# Changes to a minibinder against a cupin domain-containing protein

The target was a cupin domain-containing protein from Actinomycetes.

Target sequence: MTANLARMQKANFVDEDEYELITIGRITKRMVTLEGASALLVRFPVGASVTEDAVKTGILDTDMCPMPHVAYILQGSLGVRQRSGSEEEFSAGDLMMLPPEHEAWTVGDEDCVFIEFMRGTSDVYDYWPEH

Starting binder sequence: MELFKILGASSKEELLEKIEELALKPGFTRDEDRSQAIKYFKENGNPYQLTAVVRRKPNKRDPRYDDRELSVFIQRGDEVTTYRFIVEKRR

Co-folded model of the target and the binder:
């Protein structure tokens, strides 16, 4: 598969045929993929957290998220705590970078919504390429 | 392909079995229309995440049948590799 960076592309977080839904307890992620890039529209509802929605549900087998994140906060606020004990709050308009090993939770009485960005790589198929 | 190696599968049937085994673990989502599994791995000490989603959709050519779509996302740091397949037809 060859990425065509000379071609304009778009994807849609609203049309269920264009995104893949991922759920982690009450937390939802809508994943879209372009040639060369991917993004997730993430919603932490009021009361949601990595502890309640990922750890206690058994999705994570450790007490903190092991993956890094780069995201733009669209709505609400996210509290984050690192394993070191350092804490930060990210709010709408912030660009957020989270190193591996963090707890996170929705702050306040509004859902936290953010878009996470990743570089994409090839190997998307509509069906098995061979039997 | 890399997906076969990560899951230790040597055939399409074995790959599907491996993904279904992940979806049976406590805390993962499984229902009639959709199954989901998330698993964390390490490669030379660096964590990566596999997310697999199988969902059922009516077949566009023949609505008496359903297709199952398998999507697999493998995240390493800020990079993701995506695989998507039509896996099987069901009624």
């Amino acid at each position: 598969m060859t990425a065509n960076l000379a071609r304009m592309q778009k994807a849609n977080f609203v049309d269920e045929d264009e995104y893949e839904l991922i759920t982690i307890g009450r937390i939802t992620k809508r994943m879209v993929t372009l040639e060369g890039a991917s993004a997730l529209l993430v919603r932490f509802p009021v009361g949601a957290s990595v502890t309640e929605d990922a750890v206690k549900t058994g999705i994570l087998d450790t007490d903190m998220c092991p993956m890094p994140h780069v995201a733009y906060i669209l709505q609400g606020s996210l509290g984050v705590r690192q394993r070191s004990g350092s804490e930060e709050e990210f709010s709408a308009g912030d660009l957020m970078m989270l190193p591996p090993e963090h707890e996170a939770w929705t702050v306040g009485d509004e859902d936290c919504v953010f878009i996470e960005f990743m570089r994409g790589t090839s190997d998307v198929y509509d069906y098995w390429p061979e039997h | 392909m890399e997906l076969f190696k990560i899951l230790g599968a040597s055939s399409k049937e074995e790959l599907l079995e491996k993904i279904e085994e992940l979806a049976l673990k406590p805390g993962f989502t499984r229902d009639e229309d959709r199954s989901q599994a998330i698993k964390y791995f390490k490669e030379n000490g660096n964590p990566y995440q596999l997310t697999a989603v199988v969902r059922r959709k009516p077949n566009k050519r023949d609505p008496r049948y359903d297709d199952r779509e398998l999507s697999v996302f493998i995240q390493r740091g800020d990079e993701v590799t995506t695989y998507r397949f039509i896996v099987e037809k069901r009624r």

No experiment stood behind these structures or binding outcomes; all were computed predictions.

Candidate 1. With the starting binder as our baseline, changing its Phe28 to Ser and Thr51 to Ile gave a severely compromised binder in the predictions. Phe28, in a loop, had rested against target Ile59, and Thr51, on strand 2, against target Ile22. No reliable bound arrangement emerged, so we could not tell which change did the damage.

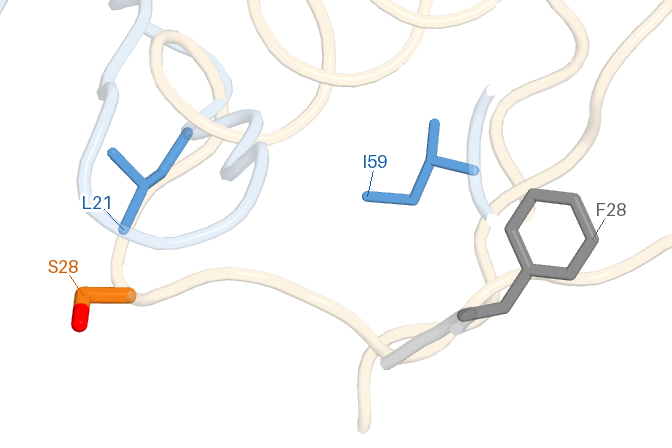
Phe28 to Ser laid onto the baseline pose, with the old side chain gray, the new one orange, and target Leu21 and Ile59 blue. Throughout, dashed lines are the polar contacts of just the one model drawn; some don't hold up in repeat predictions, and the text doesn't count them.

Candidate 2. Against the baseline, the variant with Phe28 to Leu and Gly77 to Ala lost on predicted affinity. The smaller leucine gave up target Ile59, while Ala77, also in a loop, only grazed target Pro68. Lost hydrophobic contact may have mattered, though binder Arg55 also lost its salt bridge to target Glu20.

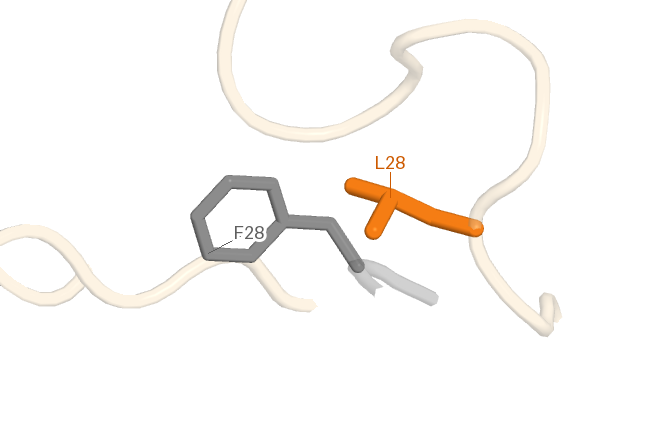
Phe28 to Leu, with the old binder laid onto the new pose and no target residue near enough to draw.

Candidate 3. Glu69 to Arg, on strand 3, was a predicted improvement on the baseline. The glutamate had had no lasting partner, whereas arginine formed a salt bridge with target Glu20 and hydrogen bonds to the backbone of target Glu16, Asp17 and Tyr19. A long, positive side chain probably suited this acidic stretch better than another negative charge. This became the baseline.

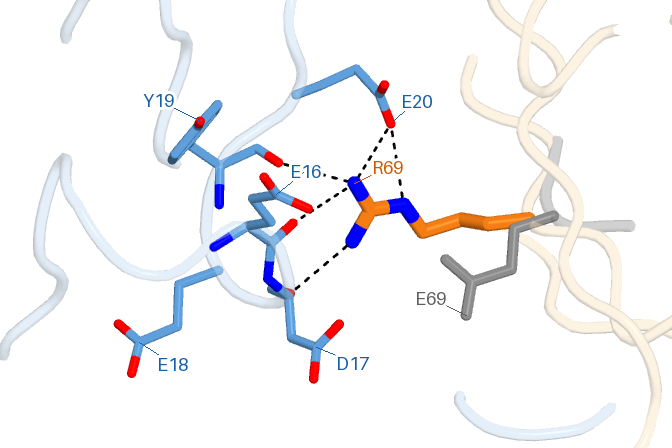
Glu69 to Arg beside target Glu16, Asp17, Tyr19 and Glu20.

Candidate 4. What Leu15 to Tyr, Leu16 to Phe and Arg84 to Gly did to predicted binding was reduce it sharply. On helix 2, position 15 still had no stable target contact, and position 16 still met target Trp128. On strand 4, however, glycine lost Arg84's packing against target Val124 and its backbone hydrogen bond with target Tyr125. Glycine's flexibility may have loosened that strand, but it was not tested alone.

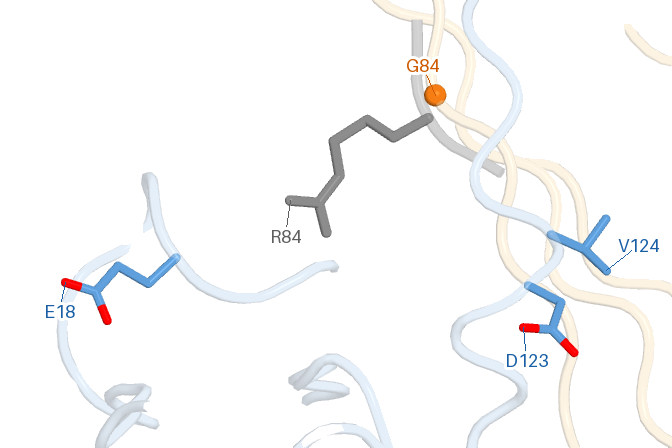
Arg84 to Gly with target Glu18, Asp123 and Val124.

Candidate 5. In terms of modelled binding, Val53 to Met was a large step backward. Valine, on strand 2, had lain against target Glu20, and methionine also reached target Leu21 and Ile22. Meanwhile, binder Arg34 and Arg69 lost hydrogen bonds to the target backbone, suggesting that the longer side chain crowded a close fit.

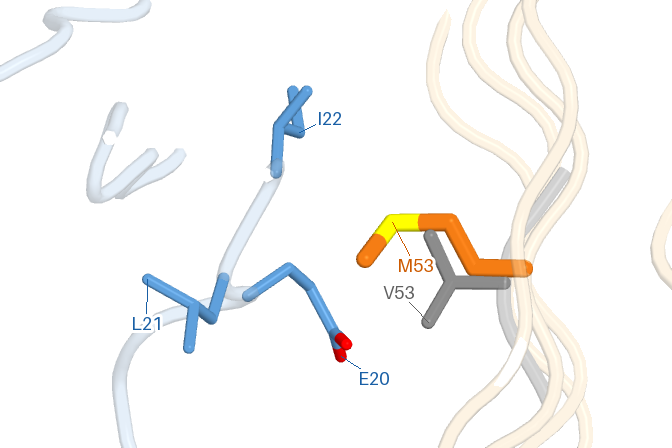
Val53 to Met with target Glu20, Leu21 and Ile22.

Candidate 6. Here Tyr48 to Val, Leu70 to Val and Asp78 to Asn raised predicted binding. In its loop, Asn78 gave up a salt bridge to target Arg119, kept the backbone hydrogen bond to it, and settled against target Pro68. The valines, on strands 2 and 3, only brushed target Met67 and Trp128, respectively. That salt bridge appeared dispensable, but no single change could take the credit. All three entered the baseline.

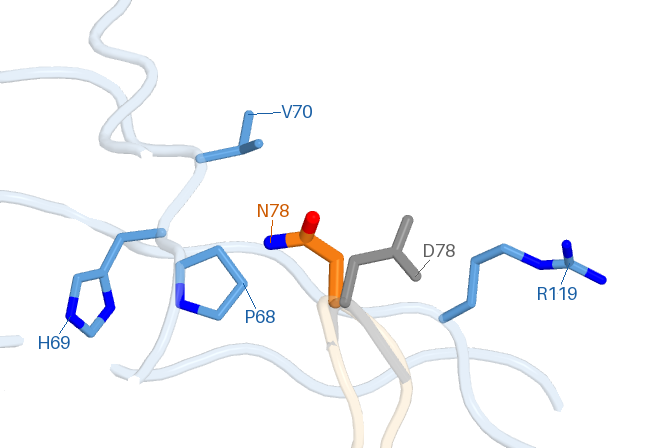
Asp78 to Asn with target Pro68, His69, Val70 and Arg119.

Candidate 7. The variant with Phe4 to Met and Ser71 to Thr behaved as a compromised binder in the predictions. On helix 1, position 4 lost a faint contact with target Tyr125. On strand 3, threonine kept serine's packing against target Glu20 and added a hydrogen bond. These local contacts did not explain the decline, although binder Thr81 lost its hydrogen bond to target Thr121 elsewhere.

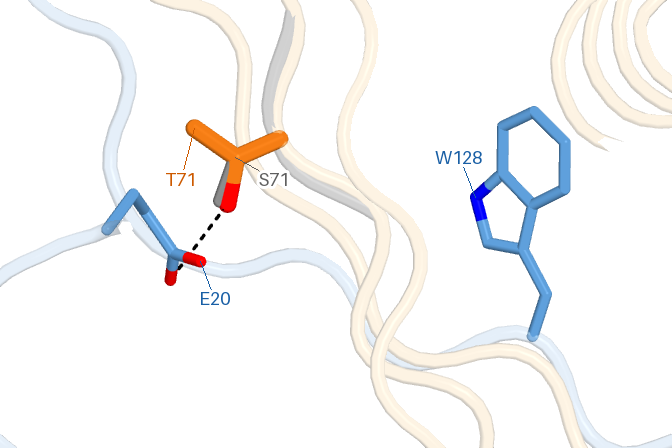
Ser71 to Thr with target Glu20 and Trp128.

Candidate 8. Against the baseline, Phe28 to Asn with Tyr40 to Phe won on computed affinity. Position 28 only skimmed target Ile59 before and after. On strand 1, Phe40 kept tyrosine's contacts with target Leu60 and Pro66 and added target Met67. Removing the hydroxyl plausibly suited this nonpolar patch, though the changes were not separated. We carried both forward.

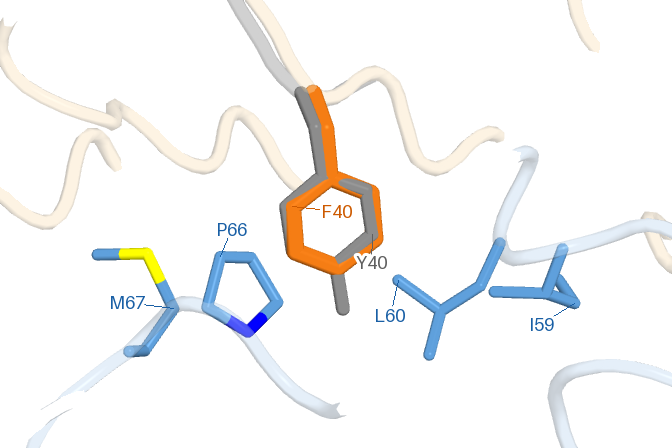
Tyr40 to Phe with target Ile59, Leu60, Pro66 and Met67.

Candidate 9. Asn78 to Ser with Thr82 to Tyr was a major regression in predicted binding. The binder shifted, and loop residue 78 lost target Pro68 and its backbone bond to target Arg119. Thr82, on strand 4, had lightly touched target Thr33, Ser38, Thr121 and Ser122, but tyrosine lay against target Asp61 instead. Perhaps the ring was too bulky for the original site.

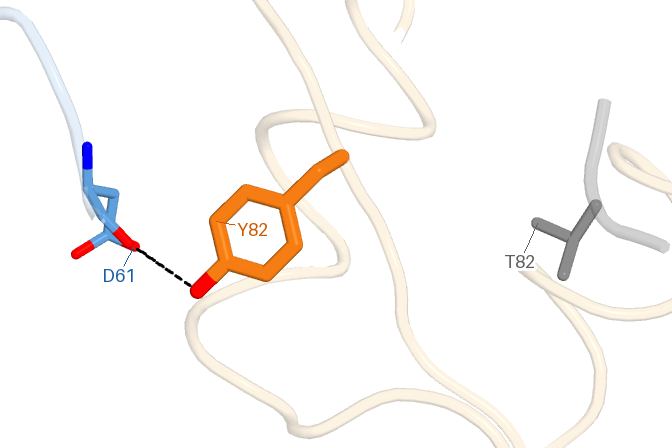
Thr82 to Tyr near target Asp61, with the old binder laid onto the new pose.

Candidate 10. What Ser11 to Val and Phe40 to Ser did to modelled binding was weaken it. Loop position 11 had no lasting target contact either way. The binder moved, and Ser40 made a backbone hydrogen bond to target Asp61 in place of the ring's packing against target Leu60, Pro66 and Met67. Serine was probably too small and polar to cover that patch.

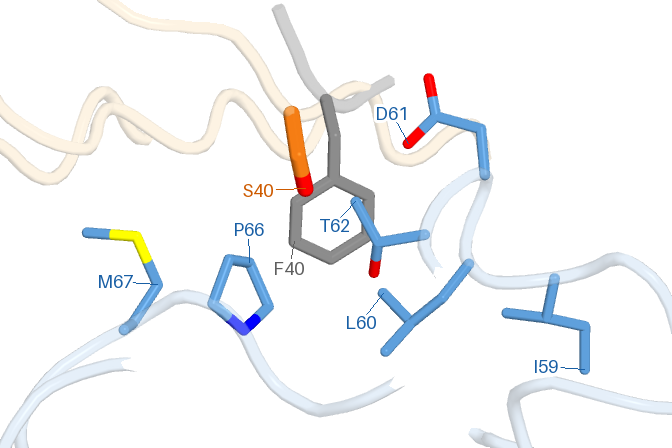
Phe40 to Ser with target Leu60, Asp61, Pro66 and Met67.

Candidate 11. In terms of predicted binding, Phe40 to Arg with Phe73 to Leu was a long step backward. Phe40 had covered the patch around target Leu60, and Phe73, on strand 3, had leaned on target Glu20 and Met31. The variant could not be placed with confidence. A charge facing nonpolar residues, the loss of the ring at 73, or both could have been responsible.

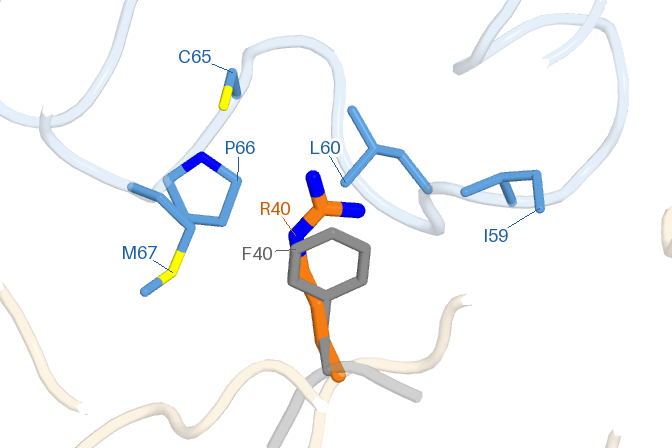
Phe40 to Arg laid onto the baseline pose, with target Ile59, Leu60, Pro66 and Met67.

Candidate 12. Here Phe4 to Ile, Val80 to His and Thr82 to Asn greatly lowered predicted binding, leaving no dependable pose. Phe4 had made no stable target contact, and Thr82 only light ones. Val80, on strand 4, had nestled against target Met31 and Met118 while pairing its backbone with target Arg119 and Thr121. The larger, more polar histidine was therefore the likeliest cause.

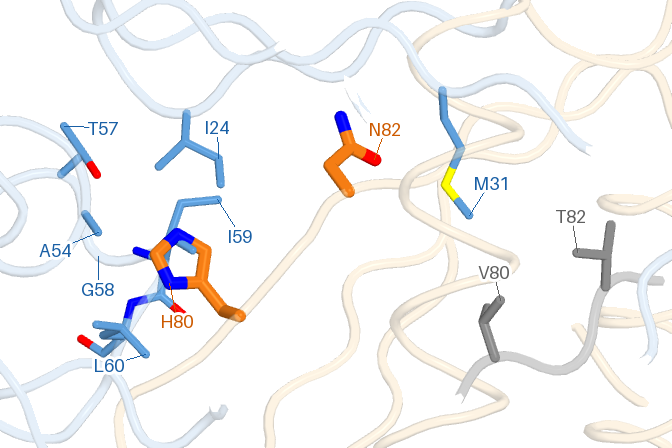
Val80 to His and Thr82 to Asn laid onto the baseline pose, with target residues including Ile24, Met31 and Ile59.

Candidate 13. The variant with Glu13 to Ser, Asn28 to Leu and Tyr83 to Arg behaved as a poorer binder in the predictions. Ser13, on helix 2, now grazed target Glu130, Leu28 packed against target Ile59, and Arg83, on strand 4, reached target Asp123. These gains may have been outweighed as binder Gly27 lost its backbone bond to target Thr57 and binder Ile86 left target Trp128.

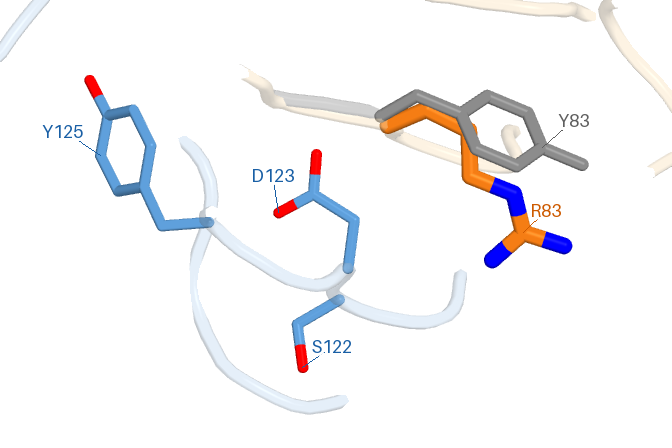
Tyr83 to Arg with target Ser122, Asp123 and Tyr125.

Candidate 14. Against the baseline, Glu13 to His, Ser71 to Lys and Phe85 to Leu roughly tied on predicted affinity. Lysine replaced serine's hydrogen bond and packing at target Glu20 with a salt bridge, possibly an even trade. Position 13 stayed without a partner, and position 85, on strand 4, exchanged a light touch on target Trp128 for one on target Asp126. The baseline stood.

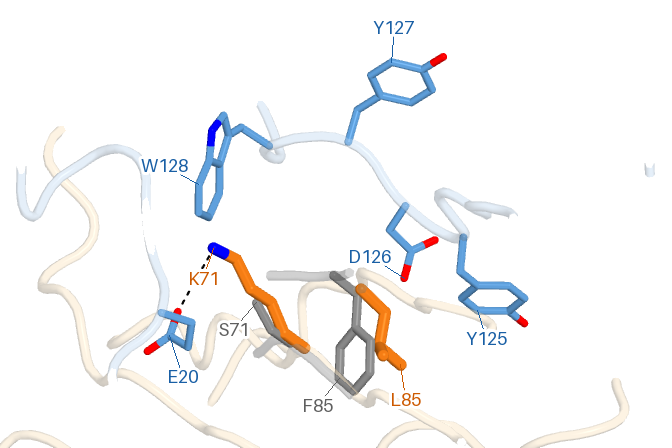
Phe85 to Leu and Ser71 to Lys with target Glu20, Asp126 and Trp128.

Candidate 15. Arg30 to Leu with Ile86 to Val left predicted binding essentially unchanged. Loop position 30 had no lasting target contact in either form, while position 86, on strand 4, moved from target Trp128 to Pro129. One nonpolar contact apparently stood in for another, and neither change was kept.

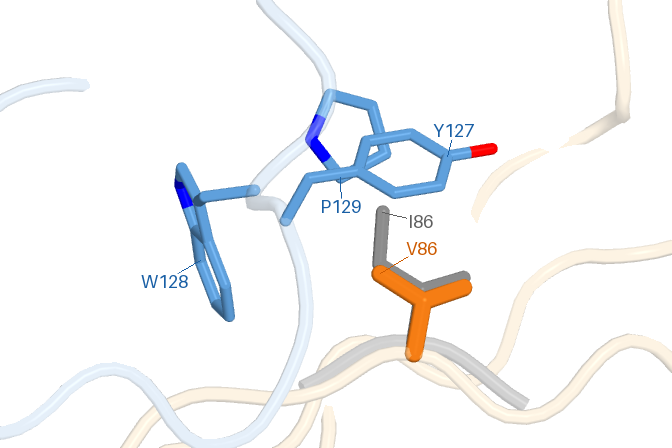
Ile86 to Val with target Tyr127, Trp128 and Pro129.

Candidate 16. What Met1 to Gln did to computed binding was cut it drastically. The methionine at the binder's amino terminus had only brushed target Tyr125, yet the variant had no trustworthy bound pose. So slight a contact did not explain the result.

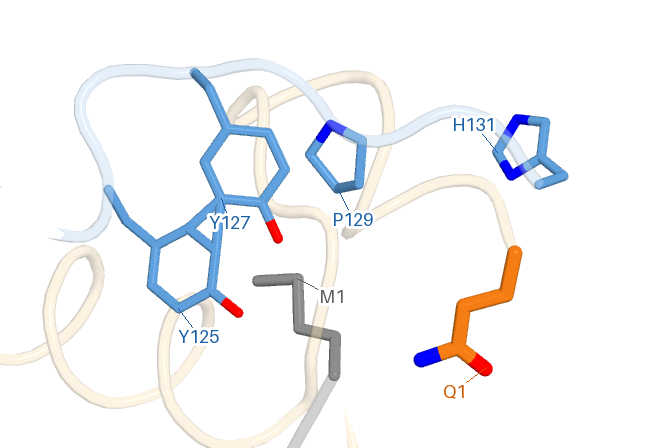
Met1 to Gln laid onto the baseline pose, with target Tyr125, Tyr127, Pro129 and His131.

Candidate 17. In terms of expected binding, Ser10 to Glu with Phe40 to His was a large step backward. Loop position 10 had no stable partner before or after. Histidine lost the packing against target Leu60, Pro66 and Met67, and the binder shifted. A ring alone seemed insufficient there if it was polar.

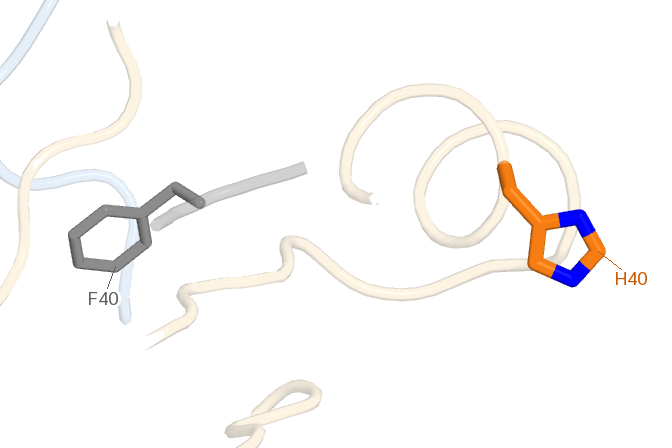
Phe40 to His, with the old binder laid onto the new pose and no target residue near enough to draw.

The best design overall was candidate 8, predicted to bind far better than the start. It carried Phe28 to Asn, Tyr40 to Phe, Tyr48 to Val, Glu69 to Arg, Leu70 to Val and Asp78 to Asn.

Final binder sequence: MELFKILGASSKEELLEKIEELALKPGNTRDEDRSQAIKFFKENGNPVQLTAVVRRKPNKRDPRYDDRRVSVFIQRGNEVTTYRFIVEKRR

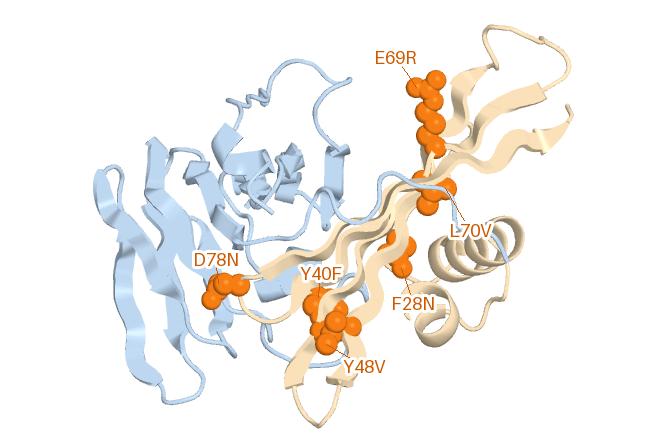
The final complex, with the target pale blue, the binder pale orange, and side chains differing from the start as orange spheres.

So what did this target want? The predictions favored nonpolar side chains on its hydrophobic patches: binder Phe40 against target Leu60, Pro66 and Met67, binder Ile38 against target Ile24 and Ile59, and binder Phe73 and a compact Val80 around target Met31. The confidently modelled final interface also paired backbones, joining binder Gly27 to target Thr57, and binder Asn78, Val80 and Arg84 to the target stretch from Arg119 to Tyr125.

Near the acidic region around target Glu20, the predictions favored positive charges and hydrogen-bond donors, such as binder Arg55 and Ser71. Arginine also beat glutamate at binder position 69, although its contacts were not among those of the final interface.

The predictions argued against a longer side chain at binder position 53 and, without clear cause, glutamine at position 1. Less certainly, because these changes came with others, they disfavored serine, histidine or arginine at 40, histidine at 80, a bulky ring at 82 and glycine at 84.